Interviewer: The target is an SsgA-family regulator of sporulation and cell division from Actinomycetota, possibly only one domain of it.
Target sequence: MPTIVTTEMNLKLVLTAERSVTVLALFDYAAHEPFSVRATFRTSEGDVNWVFARDLLAEGLRKPVGDGDIAVWPSKNASGDIFCLSLSSPSGQALMEAPREQIEEFLMRTYTVVPAGSESGMIDIDGLIDRLLSDGGPATL
Starting nanobody, the first working design: QVQLVESGGALVQPGGSLRLSCAASGFTSDDSLMRWYRQAPGKEREWVAGMTLDQSYISYEDSVKGRFTISRDDARNTVYLQMNSLKPEDTAVYYCNVISPEMYWGQGTQVTVSS

Folding the sequences together gives this model.
């Protein structure tokens, strides 16, 4: 059984109403971290990583959701149906547009590997405890 | 440059109604998101409602569903929050918020629900 689902996407980083730039993003899902999706955004200054609740992204395909640092919502632009991500940090805020179909396909693949409601059965609690106790490095949770 | 001005906050009795307005200028993005937040004394600011610019997608925080309605006057770029069946727990400063593409906040309007 594959333990990781991954896809690459070209996103638009919206700078103004009339200007955007393309950002390459890598989306990852691991079955042993079944509630989370990682996105890696490649910038000229290095990779920027964000972690999302998988269910947050799924709800964002249907309606505006999110609070705090992350907001996601469905929309449309000249290219068709899109998925909007607004990411905020102390250093700034970014609005990105993803092709809606690619987000849907990625999430469908993750739900094929770990269905909604089956997430708790995928967590290896004993293995997680061993990793937290054994080498002093931070767990990837 | 986006500017947001809220109005309509007042003192009302429990069970009363208010309509808040947010005059928004300077945004034109089709993928804009318009939101209401509130902050009660001693609490963190919390999301209340959100709406896409064309009003096709709307969402509410659970405790306000059925009592609050977000809407927009297309002609005037004015966002409303109709608040019905107000409770003391709704007492807060209410903020208009817009993403277009940057995030902008209004200065807030005080709503007080007290007998």
């Amino acid at each position: 059984m594959p333990t990781i689902v991954t896809t690459e996407m070209n996103l638009k980083l919206v700078l103004t109403a009339e200007r955007s730039v393309t950002v390459l993003a890598l989306f990852d899902y691991a079955a042993h971290e079944p509630f989370s999706v990682r996105a890696t955004f490649r910038t000229s200054e290095g990779d920027v990583n964000w972690v999302f609740a998988r269910d947050l992204l799924a709800e964002g395909l249907r309606k505006p959701v999110g609070d705090g640092d992350i907001a996601v919502w469905p929309s449309k632009n000249a290219s068709g149906d899109i998925f909007c991500l607004s990411l905020s940090s102390p250093s700034g805020q970014a609005l990105m547009e993803a092709p809606r179909e690619q987000i849907e396909e990625f999430l469908m693949r993750t739900y094929t590997v770990v269905p909604a409601g089956s997430e708790s059965g995928m967590i290896d609690i004993d293995g997680l405890i061993d990793r937290l106790l054994s080498d002093g490095g931070p767990a990837t949770l | 440059q986006v500017q947001l001005v809220e109005s309509g906050g007042a003192l009302v009795q429990p069970g009363g109604s208010l309509r808040l307005s947010c005059a928004a200028s300077g945004f034109t993005s089709d993928d804009s998101l318009m939101r209401w937040y509130r902050q009660a004394p001693g609490k963190e600011r919390e999301w209340v409602a959100g709406m896409t610019l064309d009003q096709s997608y709307i969402s509410y925080e659970d405790s306000v569903k059925g009592r609050f309605t977000i809407s927009r006057d297309d002609a005037r770029n004015t966002v409303y929050l109709q608040m019905n069946s107000l409770k003391p727990e709704d007492t807060a400063v209410y903020y208009c918020n817009v993403i277009s593409p940057e995030m902008y906040w209004g200065q807030g309007t005080q709503v007080t629900v007290s007998s």
All the binding effects we discuss, like the structures, are calculated; none has been measured in a lab. The first mutant carries the edit D31S. Could D31S weaken the interaction with the target?

Designer: Counting straight along the chain, D31 sits in CDR1, the first of the three binding loops. Its backbone hydrogen-bonds to the target's W73 and its side chain rests against C84, but its negative charge lies close to another, the target's E97. Weakening is unlikely; D31S is predicted to strengthen binding, so it joins the working design. S31 keeps the backbone bond to W73 and now hydrogen-bonds to E97. The likely reason is charge: a repulsion between two acids gives way to a neutral, polar contact.

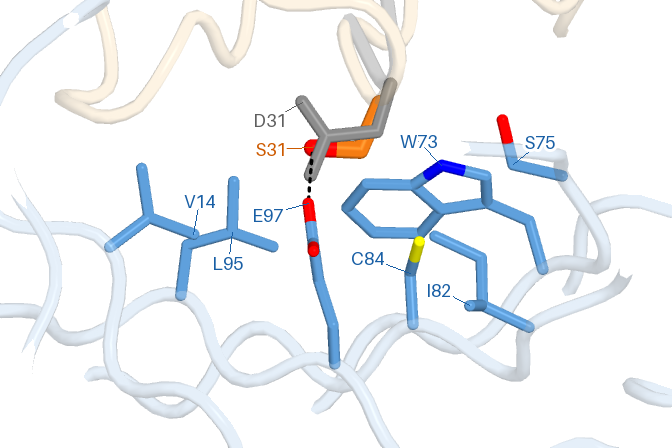
Close-up of D31S, with the old side chain in gray, the new one in orange and target residues V14, W73, S75, I82, C84, L95 and E97 in blue. Dashes in these pictures mark polar contacts in a single prediction; the text goes by what most predictions agree on, which may be fewer bonds.

Interviewer: Next door is S32M. If it were adopted, would it be worth keeping for binding purposes?

Designer: S32 is also in CDR1, and it makes only slight contact with the target's W73. No, binding is predicted to decline with S32M, so the working design keeps its serine. M32 touches W73 just as lightly as S32 did. The larger, greasier side chain gains no new partner, and the contacts don't explain why the prediction falls.

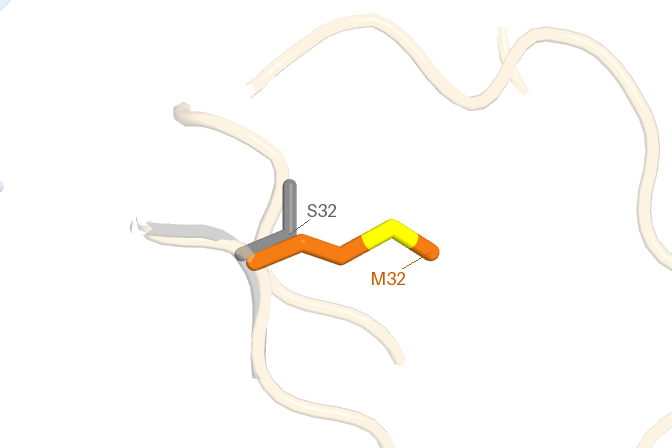
Close-up of S32M, where no target residue is close enough to be drawn.

Interviewer: Now S100T, in the third loop. Does the binder bind the target better with it?

Designer: S100 is in CDR3 and has no lasting contact with the target in the working design. No, the prediction is about the same, so S100T isn't carried forward. T100 has no lasting contact either. Threonine keeps serine's hydroxyl and adds one methyl group, a small change at a spot that seems to do little here.

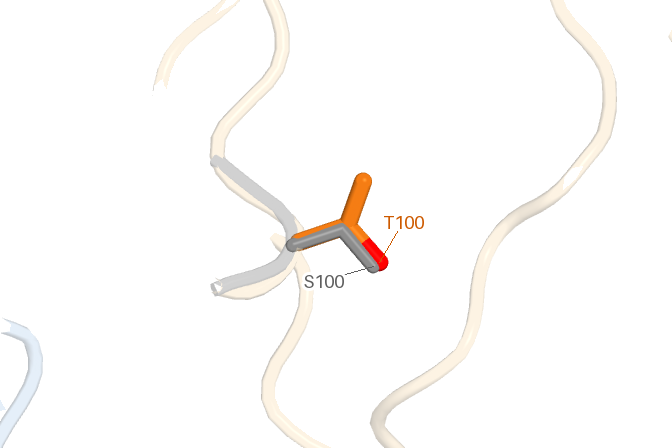
Close-up of S100T, where no target residue is close enough to be drawn.

Interviewer: Back to CDR1 for L33S. Tell me what it does to affinity for the target.

Designer: L33 lays its greasy side chain against the target's P64 and W73. L33S lowers the predicted affinity, and by a large margin, so the leucine stays. With S33 the model no longer settles on a binding arrangement it can trust, so there are no new contacts to read. Serine is small and polar, and it probably can't replace the hydrophobic contact that leucine makes with a proline and a tryptophan.

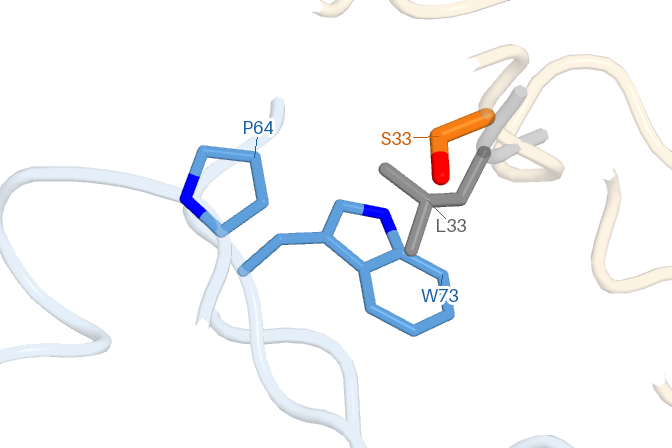
Close-up of L33S, with target residues P64 and W73.

Interviewer: The next mutant has two edits at once, M34I in CDR1 and E102G in CDR3. Could the pair boost binding to the target?

Designer: M34 has no lasting contact with the target, and E102 only brushes its Q93. Yes, the pair likely boosts binding, by prediction, and both edits enter the working design. I34 still touches nothing on the target, while the backbone of G102 now hydrogen-bonds to Q93. That bond replaces two others to Q93, from the backbones of P101 and M103. Elsewhere, T28 gains a backbone-to-backbone bond with the target's A17, Y37 gains a hydrogen bond to D67, and P101 now also rests on L15. CDR3 may sit better without the bulky, charged glutamate, but the edits came together, so neither can claim the gain alone.

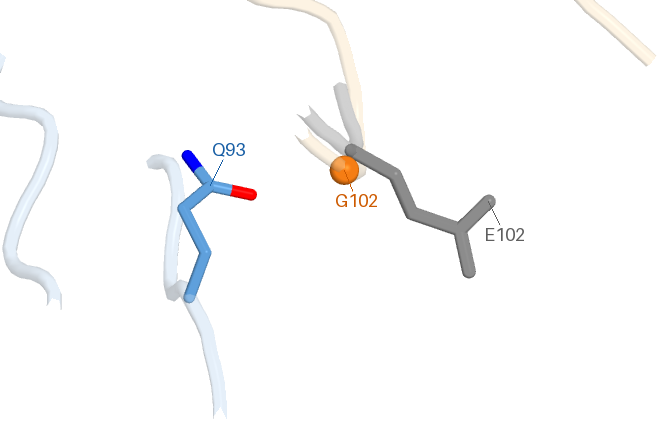
Close-up of E102G, with target residue Q93.

Interviewer: Another pair, Y57H in CDR2 and G102P in CDR3. Is this mutant predicted to bind more tightly or more loosely than the working design?

Designer: Y57 lies against the target's P64 and P74 and hydrogen-bonds to R100, while the backbone of G102 bonds to Q93. More loosely, according to the prediction, so neither edit is kept. H57 still rests on P74 but loses P64 and R100. P102 merely grazes Q93, and the T28 bond to A17 disappears as well. Both sites lose contacts, which fits the decline, but this mutant can't say which edit matters more.

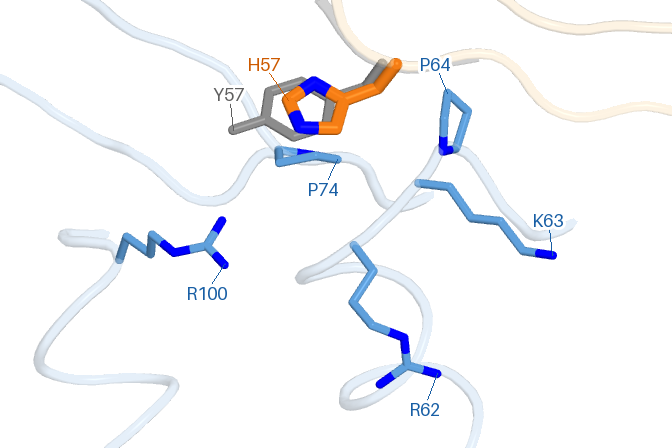
Close-up of Y57H, with target residues R62, K63, P64, P74 and R100.

Interviewer: S100T comes round again, this time on the updated working design. Could it weaken the interaction now?

Designer: In this version S100 lightly touches the target's Q93 and L95. Weakening is unlikely; predicted binding should stay similar, and the serine remains. T100 makes the same light contacts. As before, one extra methyl group seems too small a change to matter at this spot.

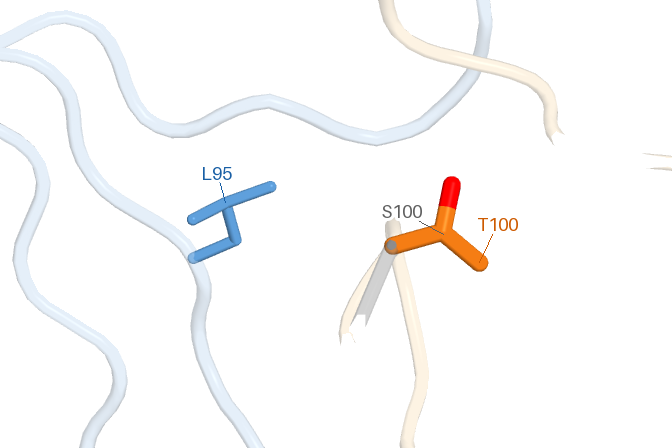
Close-up of S100T on the updated working design, with target residue L95.

Interviewer: Y57E revisits the tyrosine by itself. If it were adopted, would it be worth keeping?

Designer: Y57 is still packed against P64 and P74 and hydrogen-bonded to R100. No, binding is predicted to decline with Y57E, so the tyrosine stays. E57 keeps its contact with both prolines but loses the hydrogen bond to R100. An acid near an arginine might sound attractive, yet the model shows no bond between them. H57 lost that same bond, so the link to R100 may be part of what makes tyrosine valuable here.

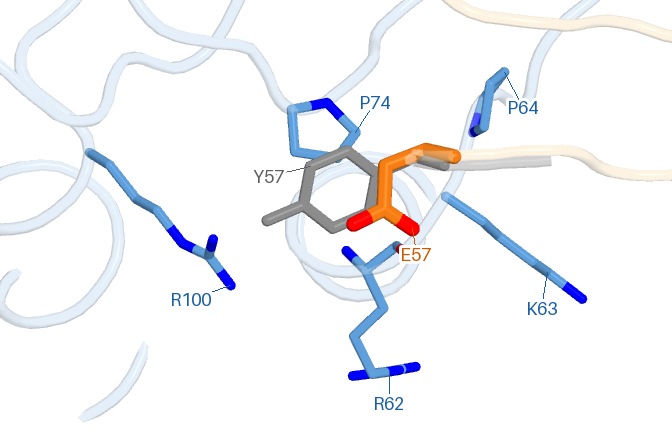
Close-up of Y57E, with target residues R62, K63, P64, P74 and R100.

Interviewer: On to M103K, near the end of CDR3. Does the binder bind the target better with it?

Designer: M103 has only faint contact with the target's S86, S88 and Q93. No, about the same by prediction, so M103K isn't adopted. K103 does form new hydrogen bonds, to S88 and to the backbone of G68. Those contacts look like gains, but lysine is flexible and carries a charge that likes water, so the cost of holding it in place may cancel them.

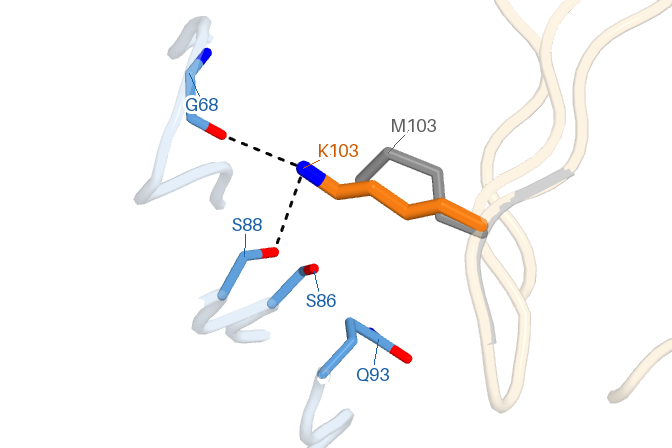
Close-up of M103K, with target residues G68, S86, S88 and Q93.

Interviewer: What if M103K is combined with S100T? Tell me what the pair does to affinity.

Designer: The starting point is unchanged: S100 lightly touches Q93 and L95, and M103 has its faint contacts with S86, S88 and Q93. The pair leaves predicted affinity about where it was, and the working design stands. K103 makes the same bonds to S88 and the G68 backbone, and the backbone of T100 now bonds to Q93. Each edit was also roughly neutral alone, so the extra bonds don't seem to add up to any predicted gain.

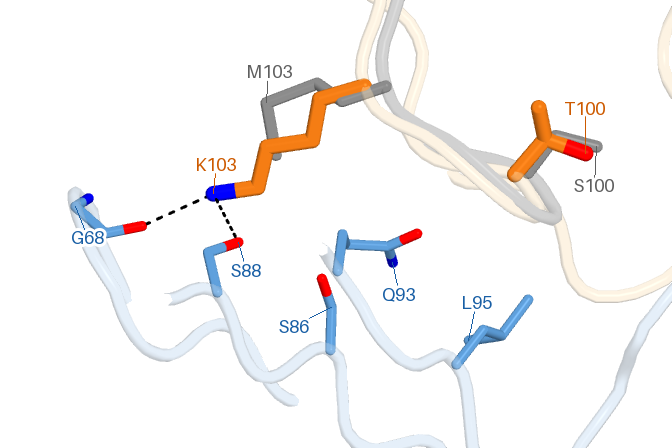
Close-up of M103K and S100T together, with target residues G68, S86, S88, Q93 and L95.

Interviewer: I99Y puts an aromatic ring in CDR3. Could it boost binding?

Designer: I99 packs its branched, greasy side chain against the target's W73 and S86. No, I99Y likely reduces binding, and the predicted loss is large, so the isoleucine stays. With Y99 the model finds no binding arrangement it trusts. Tyrosine is much bulkier than isoleucine and carries a polar hydroxyl, so it may simply not fit the space there.

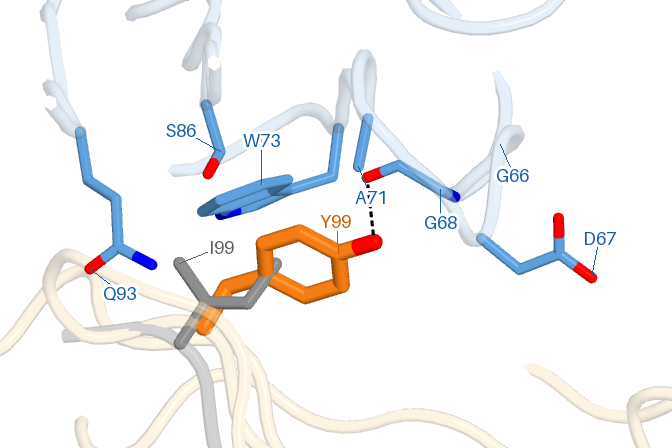
Close-up of I99Y, with target residues G66, D67, G68, A71, W73, S86 and Q93.

Interviewer: And I99L, a gentler change at the same place? Is that mutant predicted to bind more tightly or more loosely than the working design?

Designer: The residue being replaced is the same I99, resting on W73 and S86. Neither; it's predicted to bind about as well, and the working design keeps isoleucine. L99 holds on to W73 but gives up S86, while the backbone of S100 picks up a bond to Q93. Leucine is as greasy as isoleucine and about the same size, which probably explains why it's tolerated where tyrosine isn't.

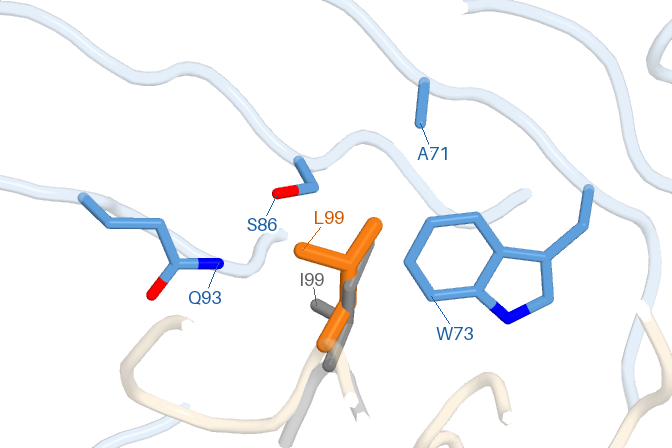
Close-up of I99L, with target residues A71, W73, S86 and Q93.

Interviewer: Two edits in CDR2 now, T52V and I58L. Could they weaken the interaction?

Designer: T52 skims the target's P64, W73 and P74, and I58 skims K63 and P64. Yes, together they likely weaken it, with a large predicted drop, so both are left out. Oddly, V52 now packs against W73, and L58 touches what I58 touched. P101 also gains contact with T16, though T28 loses its backbone bond to A17. That one lost bond seems a thin explanation for so large a fall, and the pair doesn't show which edit is responsible.

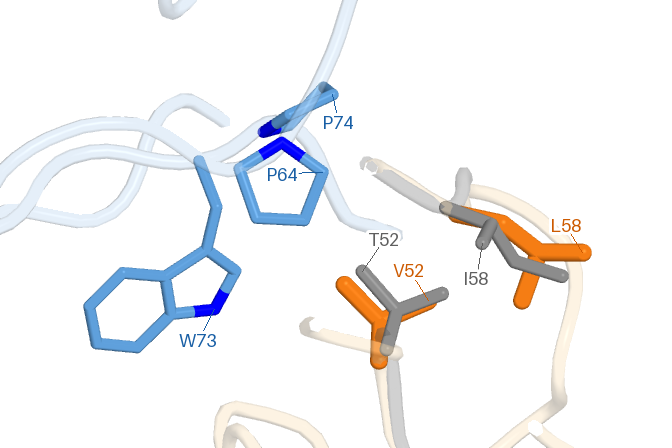
Close-up of T52V and I58L, with target residues P64, W73 and P74.

Interviewer: Then take position 58 alone, with I58T. Would it be worth keeping?

Designer: I58 makes just that light contact with K63 and P64. Not especially; predicted binding barely changes, and I58 stays. T58 touches the same two residues just as lightly. Swapping a greasy side chain for a smaller, more polar one costs little, which suggests this position isn't relying on hydrophobic contact. It doesn't clear I58L, which is a different change.

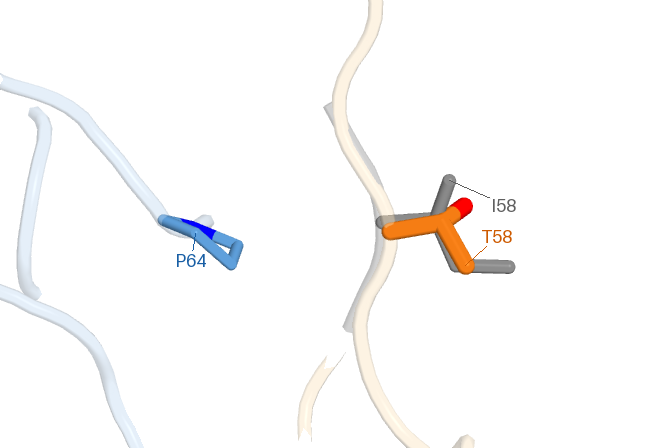
Close-up of I58T, with target residue P64.

Interviewer: The next mutant pairs S31Q in CDR1 with G50S in CDR2. Does the binder bind better with them?

Designer: S31 has its backbone bond to W73 and its hydrogen bond to E97, while G50 only grazes P64. No, about the same by prediction, so neither edit is adopted. Q31 keeps the W73 bond, adds one to the backbone of K76, and rests on I82, C84 and E97. S50 now packs on P64. Glutamine is longer than serine but also uncharged, so it can reach further without bringing back an acid beside E97. The added contacts still bring no predicted gain.

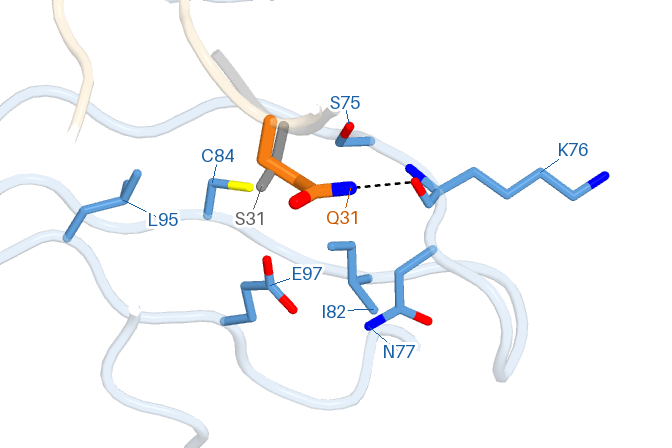
Close-up of S31Q, with target residues S75, K76, N77, I82, C84, L95 and E97.

Interviewer: G50R is a much bigger step. Tell me what it does to affinity.

Designer: G50 has no side chain to offer and only grazes P64. G50R leaves the predicted affinity about the same, so the glycine stays. R50 hydrogen-bonds to the backbone of P64 and packs on P64 and V65, and W47 comes to rest on D67. In exchange, S59 loses its packing on P64. The new contacts may be partly paid for by that loss.

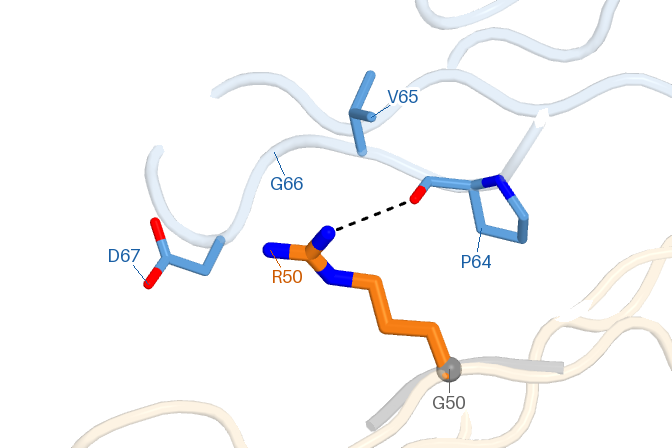
Close-up of G50R, with target residues P64, V65, G66 and D67.

Interviewer: And D30S, beside the very first edit. Could it boost binding?

Designer: D30 lightly touches the target's S75. No, predicted binding likely stays level, and D30S isn't carried forward. S30 has light contact with S75, K76 and N77. Unlike D31, D30 had no acid of the target close by, so removing its charge probably relieves nothing.

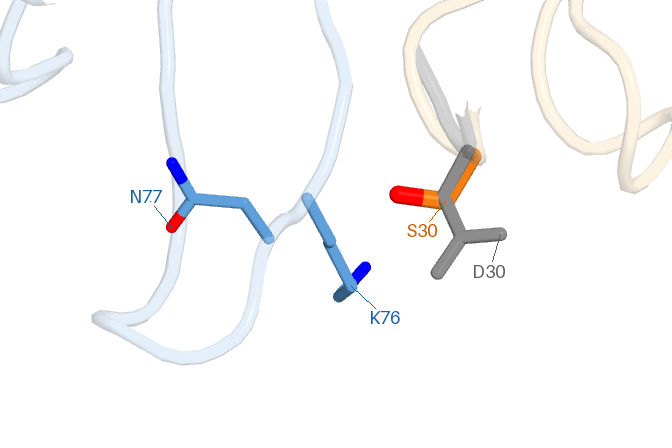
Close-up of D30S, with target residues K76 and N77.

Interviewer: Where does that leave the working design?

Designer: The best design overall is the start plus D31S, M34I and E102G. It's predicted to bind far better than the starting nanobody, with a confidently modelled interface.
Final design: QVQLVESGGALVQPGGSLRLSCAASGFTSDSSLIRWYRQAPGKEREWVAGMTLDQSYISYEDSVKGRFTISRDDARNTVYLQMNSLKPEDTAVYYCNVISPGMYWGQGTQVTVSS

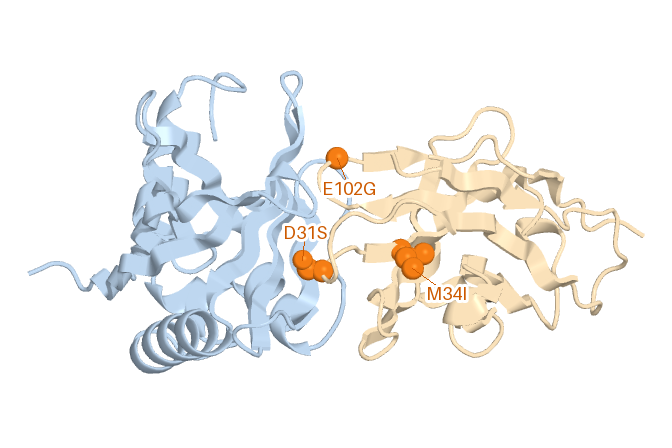
The whole final complex, with the target in pale blue, the binder in pale orange and the side chains that differ from the start shown as orange spheres.

Interviewer: So what does this target want from a binder?

Designer: The predictions favor a greasy core around the target's W73 and P64. Binder position 33 wants leucine, since serine there is predicted to be ruinous. Position 99 wants a mid-sized greasy side chain: isoleucine and leucine both serve, while tyrosine fails badly. Position 57 favors tyrosine, which reaches P64, P74 and R100; glutamate is worse alone, and histidine was worse alongside G102P.

Near the target's E97, position 31 favors a neutral, polar side chain. Serine improves on aspartate, and glutamine, tested with G50S, looks equally good. Avoid an acid there.

At position 102, glycine looks favorable and proline doubtful, but each was tested only with another edit. Leave serine at 32, and be wary of changing 52 and 58 together to valine and leucine. Positions 30, 50, 100 and 103 tolerated everything tried, as 58 did threonine, so they offer freedom more than gain.

T28, Y37, S59 and P101 also make contacts in the final model, but they were never edited, so their importance is untested. The broader lesson is that extra contacts alone don't promise a better prediction: K103 and R50 both gained hydrogen bonds without improving it.